The site on the bifunctional protein PaaZ from Pseudomonadota poses a mixed chemical problem. Prolines, valines and aromatic rings lie among charged side chains and exposed backbone groups, many of them in loops, so a binder has to cover nonpolar surface without leaving buried polar atoms unpaired.

The target sequence is: MYYEEFEIGMELRTPRRTVTLTDIVNFAGITGDFNAPHSDHEFCKTQSYGEPIAHGPLVWSMAGGLGYASGITDGTVVAMLGVDKWRVHLPVKHGDTIHVVQRVIAMRETSKPDKGIVTFDREIRNQRDEVVQSAIATNMYLRRPPAETAQG

The starting design, a helical minibinder of 72 residues, is: MTEEQEKILEALLERLDSLKEERAALGEENFDPALARQIMRAHFGIANAGQHMVAGGDDPAVIQYYVDQVMN

A model of the two together, with the target as the first chain:
Amino acid sequence: MYYEEFEIGMELRTPRRTVTLTDIVNFAGITGDFNAPHSDHEFCKTQSYGEPIAHGPLVWSMAGGLGYASGITDGTVVAMLGVDKWRVHLPVKHGDTIHVVQRVIAMRETSKPDKGIVTFDREIRNQRDEVVQSAIATNMYLRRPPAETAQG
Amino acid sequence: MTEEQEKILEALLERLDSLKEERAALGEENFDPALARQIMRAHFGIANAGQHMVAGGDDPAVIQYYVDQVMN
């Protein structure tokens, strides 16, 4: 989406994705975080959650991919500028399905005519529509090109 | 999540806020790779500690692992 396609109060929703044990293993491999709650099934059986839980950052990273899959960021996002007030509210286990619901809470133009900044109140929700993570996410987007530029 | 765990998470969030203030004090034109790494480690540690705690986990070694990631 171009900057001009957003408006304050707009709600945007993504597709769903199931978090798999393969996702957890791959993220552990990329990050080096093989802590027992993510990788040791016998340890997890001793815990109230009973089975491996996703890394908090894995869930956040998959939310970014869902933003791309929805077309929100595809071809128009320039940069992720920051994440604020990132909180985890509920666990995500393998087999849980997540999606993103986000609301535009701020927009500002830059000194450059081709870019704008959009700030979202982002919620990552599970298959029961419960908020598992929340944050304030700030991204830079391309502005819509002039009609002459769009031809060339 | 217990009252003690809530206090731990609050302390970790205060550490992250302090690191972000230090980053802001550098200004947009300046970049400190060590500070950037500390901020990223703090974000990851808080998200992982939070995930463990909301799952009902209370293992001291797991909590300490992510506390160390935030504080160091």
């Amino acid at each position: 989406m171009y900057y001009e396609e957003f408006e304050i109060g707009m709600e945007l929703r993504t597709p769903r994705r199931t978090v798999t044990l393969t996702d957890i293993v791959n993220f552990a491999g990329i990050t080096g975080d093989f802590n027992a709650p993510h990788s040791d099934h016998e340890f997890c059986k001793t815990q109230s959650y009973g089975e491996p839980i996703a890394h908090g950052p894995l869930v956040w990273s998959m939310a970014g991919g869902l933003g791309y899959a929805s077309g929100i960021t595809d071809g128009t996002v320039v940069a992720m500028l920051g994440v604020d007030k990132w909180r985890v509210h509920l666990p995500v286990k393998h087999g849980d399905t997540i999606h993103v619901v986000q609301r535009v809470i701020a927009m500002r133009e830059t000194s450059k005519p081709d870019k704008g900044i959009v700030t979202f109140d982002r919620e990552i929700r599970n298959q029961r529509d419960e908020v598992v993570q929340s944050a304030i996410a700030t991204n830079m987007y391309l502005r819509r090109p002039p009609a002459e530029t769009a031809q060339g | 999540m217990t009252e003690e765990q809530e206090k731990i998470l609050e302390a970790l969030l205060e550490r992250l806020d302090s690191l972000k203030e230090e980053r802001a004090a550098l200004g947009e034109e300046n970049f400190d790779p060590a500070l950037a790494r500390q901020i990223m480690r703090a974000h990851f540690g808080i998200a992982n500690a939070g995930q463990h705690m909301v799952a009902g986990g209370d293992d001291p070694a797991v909590i300490q692992y992510y506390v160390d990631q935030v504080m160091n």

All structures are computed, and each outcome comes from comparing modelled interfaces, with nothing measured.

At the start, binder helix 2 runs across target Gly56, Pro57 and the stretch from Trp86 to Pro91. Helix 1 reaches target Val83, Asp84 and Arg87, while helix 3 meets the target region around Asp33 to His38.

The first design, Q51M/H52Y, has higher predicted affinity than the start. In helix 2, binder Gln51 hydrogen bonds to the backbone of target Ala54. Methionine gives up that bond, stays against target Val88 and Pro91, and adds Gly56 and Val92. Binder Tyr52 keeps the histidine's contact with target Tyr49 and also reaches Pro37. Broader nonpolar coverage probably outweighs the losses, which include a backbone hydrogen bond from binder Gly56 to target Ser48. Both changes are carried forward.

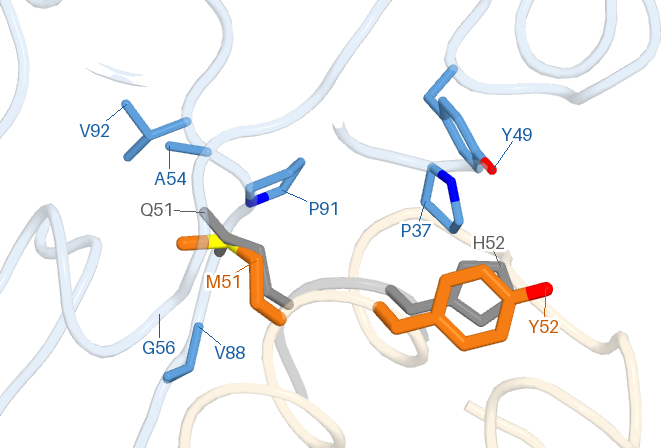
Q51M/H52Y is shown near target Pro37, Tyr49, Val88 and Pro91, with old side chains gray, new ones orange and target residues blue. Dashes in these pictures mark polar contacts in a single prediction; the description keeps to bonds found in a majority of the models.

With E28D/Y52A, predicted affinity is far lower than for the best design so far. The binder no longer has a reliable modelled position, so only the old contacts can guide an explanation. Alanine removes the ring that meets target Pro37 and Tyr49, and shortening binder loop residue Glu28 may break its salt bridge to target Arg108.

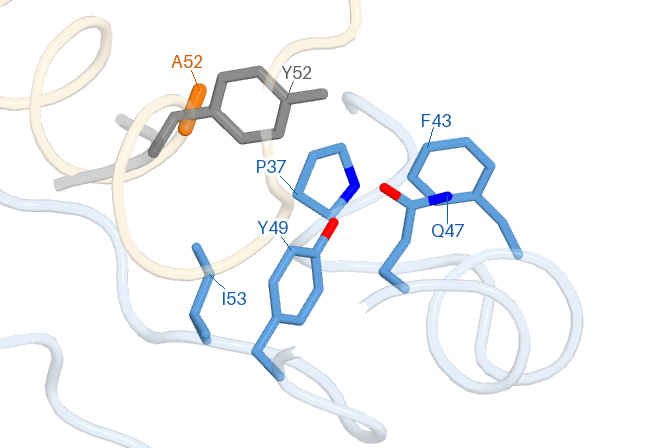
Y52A is laid onto the earlier design's pose beside target Pro37, Phe43 and Tyr49.

H43S/M51I brings a large predicted loss, and no dependable complex emerges. Serine is probably too short to replace binder His43 against target Val83 and Trp86. Isoleucine keeps position 51 nonpolar, but it branches next to the backbone and may fit poorly beside target Val88 and Pro91. Either helix 2 change could be responsible.

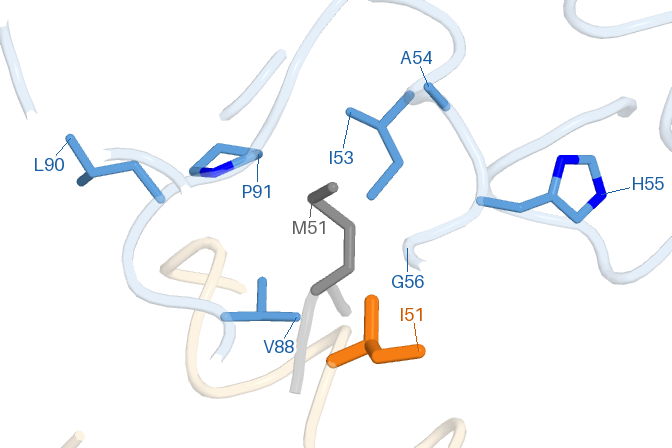
M51I is shown among target Ile53, His55, Val88 and Pro91.

V54A/D58V is predicted to impair binding severely, leaving the binder's placement uncertain. Binder Val54 in helix 2 rests against the target loop from Val88 to Pro91, and alanine would cover less of it. Binder Asp58 only grazes target Gln47, although valine there could alter the shape of the binder's own loop.

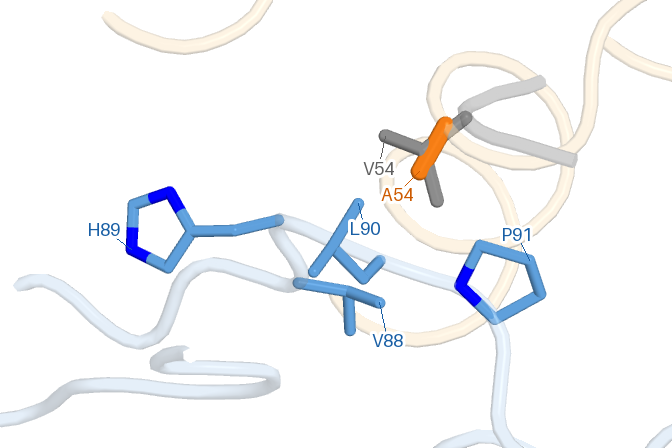
V54A is shown against target Val88, His89, Leu90 and Pro91.

For K20M/G50F, predicted affinity is much lower and the binding mode is unresolved. Binder Lys20 in helix 1 forms a salt bridge with target Asp84 and a hydrogen bond to the Val83 backbone, neither of which methionine can reproduce. Phenylalanine also puts a bulky ring where binder Gly50 lightly brushes target Val88, so crowding may add to the loss of charge.

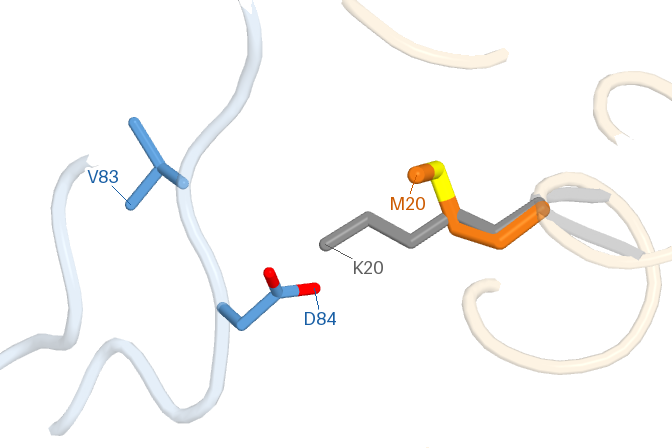
K20M is overlaid on the earlier design's pose next to target Val83 and Asp84.

The K20I/Y65N design shows a large predicted loss, again with no trustworthy pose. Isoleucine likewise lacks the amino group that pairs with target Val83 and Asp84. In helix 3, asparagine offers far less surface to target Asn35 than binder Tyr65 does. Both replacements of Lys20 point to a role for its charge, though neither is made alone.

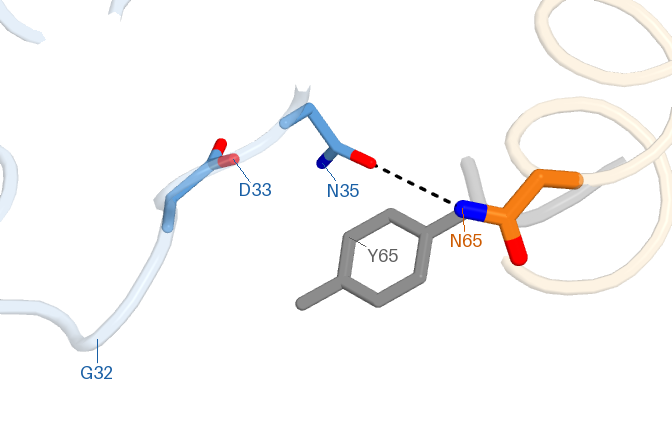
Y65N is shown beside target Gly32, Asp33 and Asn35.

Y65L/Y66L lowers predicted affinity sharply, and the binder cannot be placed with confidence. Binder Tyr66 hydrogen bonds to target Asp33, Asn35 and His38, while its neighbour Tyr65 lies against Asn35. Leucine suits a helix but has neither a flat ring nor a hydroxyl, which probably makes it a poor partner for this polar patch.

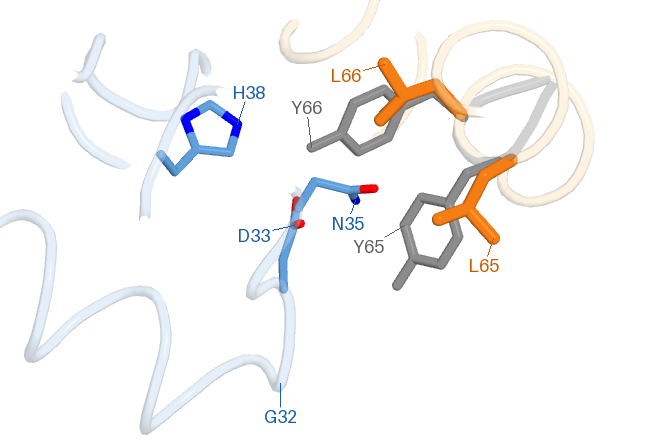
Y65L/Y66L is laid onto the earlier design's pose near target Asp33, Asn35 and His38.

Y52M/Y65L is also predicted to impair binding greatly, with no settled arrangement of the two chains. It removes one binder ring from target Pro37 and Tyr49 and another from target Asn35. Both replacements are hydrophobic, which suggests that at least one position needs something more specific to tyrosine, such as its broad, flat face.

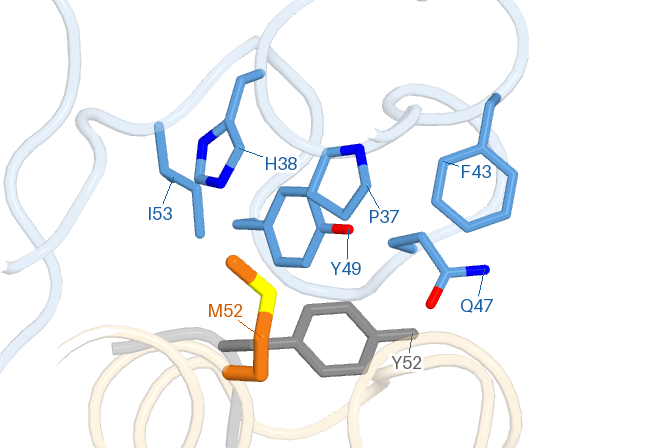
Y52M is shown near target Pro37, His38, Phe43 and Tyr49.

With A47W/V62W, the predicted loss is large and the modelled complex is unreliable. Binder Ala47 in helix 2 sits close against target Gly56, Pro57 and Trp86, and binder Val62 in helix 3 touches target Pro37. Since small side chains already reach the target at both places, an indole at either could hold the helices away from the surface.

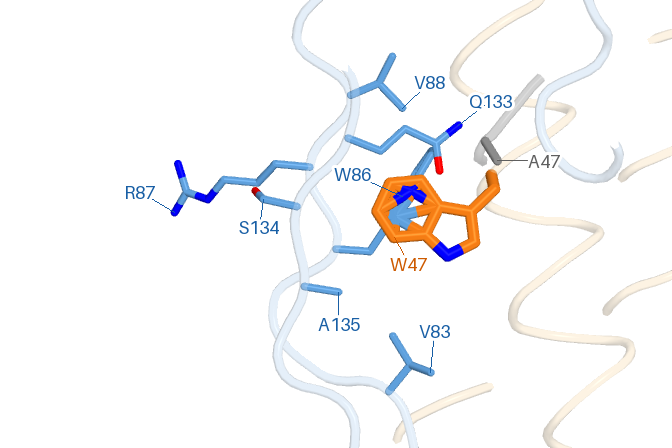
A47W is shown with target Val83, Trp86, Val88 and Gln133 to Ala135.

F44L/G56T gives far lower predicted affinity and no well-defined pose. Leucine may not span target Phe27 and Pro57 as binder Phe44 does. Binder Gly56, in the loop after helix 2, has only marginal contact with target Ser48, but glycine permits backbone angles that threonine resists, so the damage could lie in the turn.

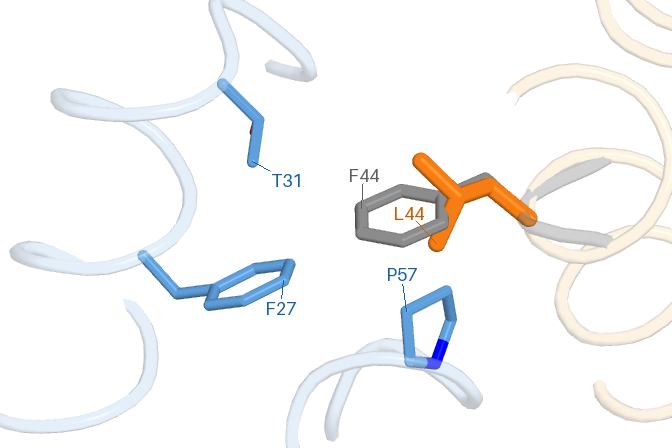
F44L is shown beside target Phe27, Thr31 and Pro57.

N48Y/Y52L produces a steep predicted loss, with the binder's position left in doubt. Binder Asn48 in helix 2 hydrogen bonds to the backbone of target Gly56 and touches Pro57, and tyrosine is probably too long to keep that geometry. Leucine also removes the ring at binder position 52, as alanine and methionine do in earlier designs with similar outcomes.

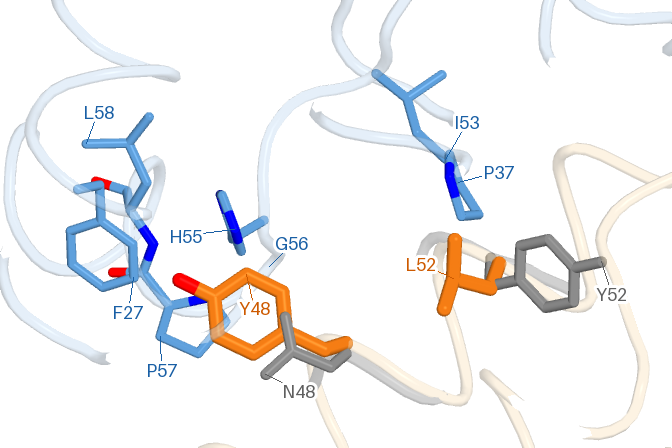
N48Y/Y52L is overlaid on the earlier design's pose near target Pro37, Gly56 and Pro57.

F44M/G50E is predicted to improve binding greatly. Where binder Gly50 hardly reaches the target, glutamate lies along target Arg87 and Val88, forming a salt bridge with the arginine and a hydrogen bond to the valine backbone. Binder Met44 keeps the contact with target Pro57 but loses Phe27, and binder Ala55 loses target Ile53. The new polar pairing is the likeliest source of the gain, though the changes are not separated. Position 44 evidently can do without an aromatic ring. This becomes the best design so far.

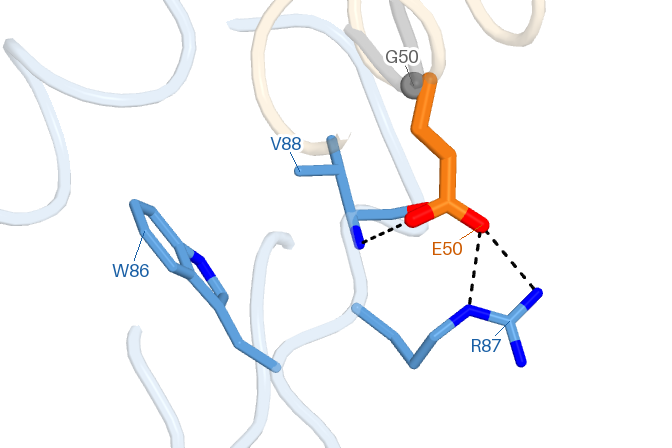
G50E is shown alongside target Trp86, Arg87 and Val88.

Made on that background, E50F/G57M has much lower predicted affinity and no credible docked position. Phenylalanine cannot supply the glutamate's salt bridge to target Arg87 or its hydrogen bond to Val88. Binder Gly57 only skims target Tyr49, and replacing it may also strain the binder's loop.

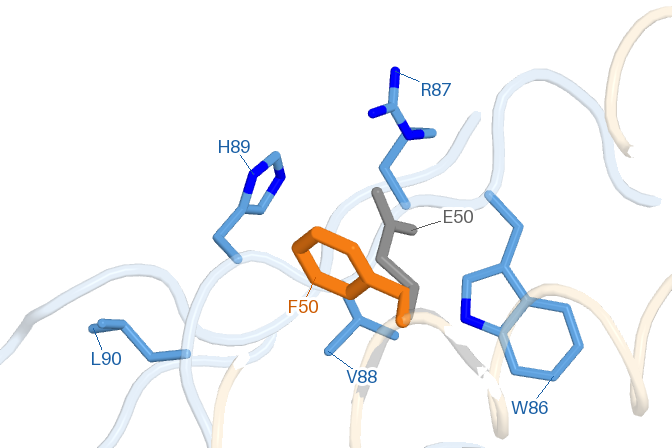
E50F is laid onto the earlier design's pose beside target Trp86 to Leu90.

L9Q/A47M brings a large predicted loss. Binder Met47 keeps the alanine's contacts with target Gly56, Pro57 and Trp86 and even adds Trp60. However, binder His43 loses its packing with target Val83 and Trp86, as does binder Glu50 with target Arg87. This suggests that extra bulk at position 47 displaces its neighbours, consistent with the tryptophan design. In helix 1, binder Leu9 has faint contact with target Arg87, and glutamine makes no lasting contact.

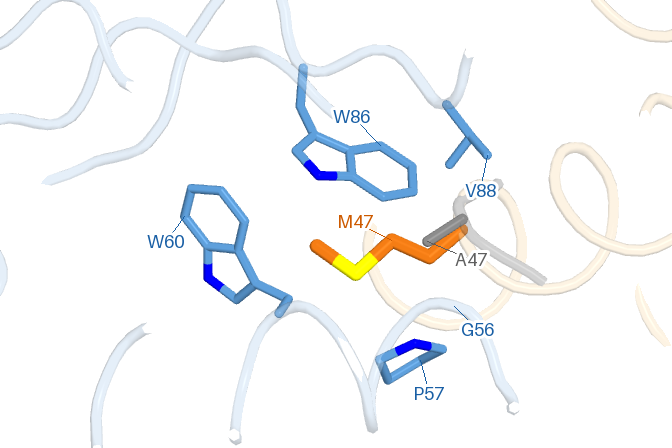
A47M is shown among target Gly56, Pro57, Trp60 and Trp86.

M51L/V62I yields a predicted gain over the best design so far. Binder Leu51 retains target Val88 and Pro91 and exchanges Gly56 and Val92 for Ile53 and His55. Binder Ile62 touches target Pro37 just as valine does, while binder Val54 loses target Leu90. Leucine is less flexible than methionine and branches farther from the backbone than isoleucine, so it may fit this hollow better, although Ile62 could contribute. Both changes are kept.

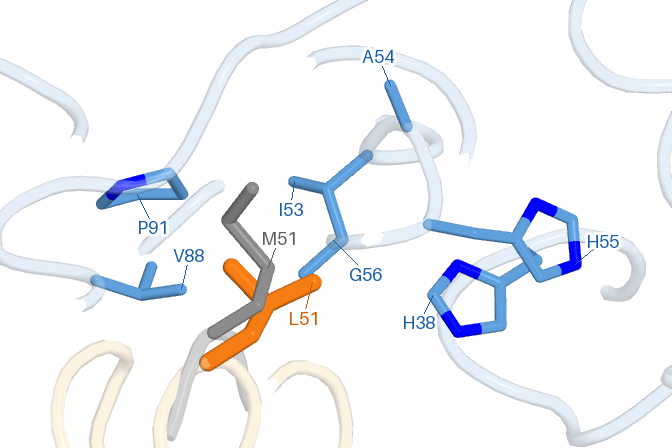
M51L is shown among target Ile53, His55, Val88 and Pro91.

E50G/L51W is predicted to impair binding severely, and the complex loses its definition. Glycine removes the polar links to target Arg87 and Val88, and tryptophan probably overfills the space that leucine occupies between target Ile53, His55, Val88 and Pro91. Earlier designs hold a pose with binder Gly50, which suggests that the indole shares the blame.

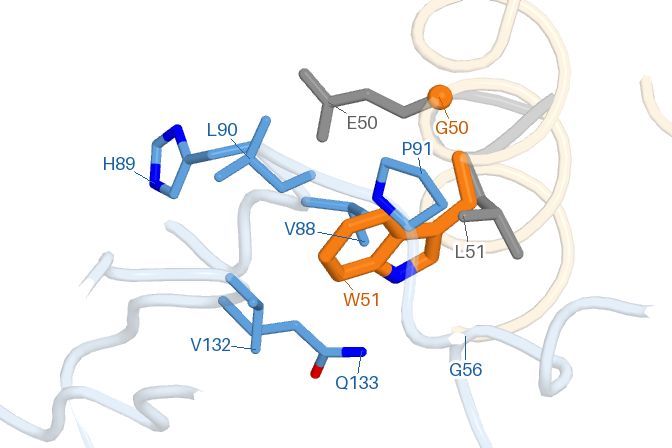
E50G/L51W is overlaid on the earlier design's pose near target Gly56, Val88 and Pro91.

The best design overall carries F44M/G50E/Q51L/H52Y/V62I. Its predicted affinity is far higher than that of the start, and its interface is modelled with confidence.

Its sequence is: MTEEQEKILEALLERLDSLKEERAALGEENFDPALARQIMRAHMGIANAELYMVAGGDDPAIIQYYVDQVMN

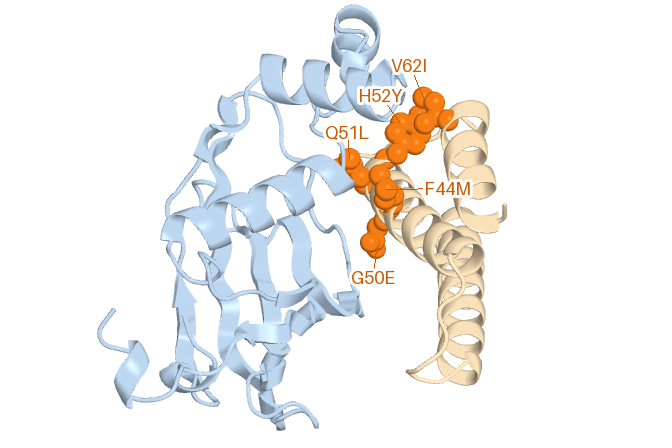
The whole final complex is shown with the target pale blue, the binder pale orange and the side chains that differ from the start as orange spheres.

Against this target, the predictions favor a closely fitted central helix with polar partners for the target's charges and exposed backbone. Because changes come in pairs, the preference at each position is an inference. On binder helix 2, the favored pattern is a small Ala47 against target Gly56, Pro57 and Trp86, a medium nonpolar Leu51 beside target Val88 and Pro91, and an aromatic Tyr52 over target Pro37. Binder His43 covers target Val83 and Trp86, while methionine serves at binder position 44 and valine or isoleucine at 62. The favored polar pairs are binder Glu50 with target Arg87 and the Val88 backbone, binder Lys20 with target Asp84 and the Val83 backbone, binder Asn48 with the target Gly56 backbone, and binder Tyr66 with target Asp33, Asn35 and His38.

The predictions disfavor designs that make those polar binder residues hydrophobic, enlarge Ala47, put isoleucine or tryptophan at position 51, trim His43 or Val54, or remove the rings at 52 and 65. Designs that replace the binder's loop glycines 56 and 57 also fare poorly. Added size appears useful only where it meets matching chemistry and leaves the main neighbouring contacts in place.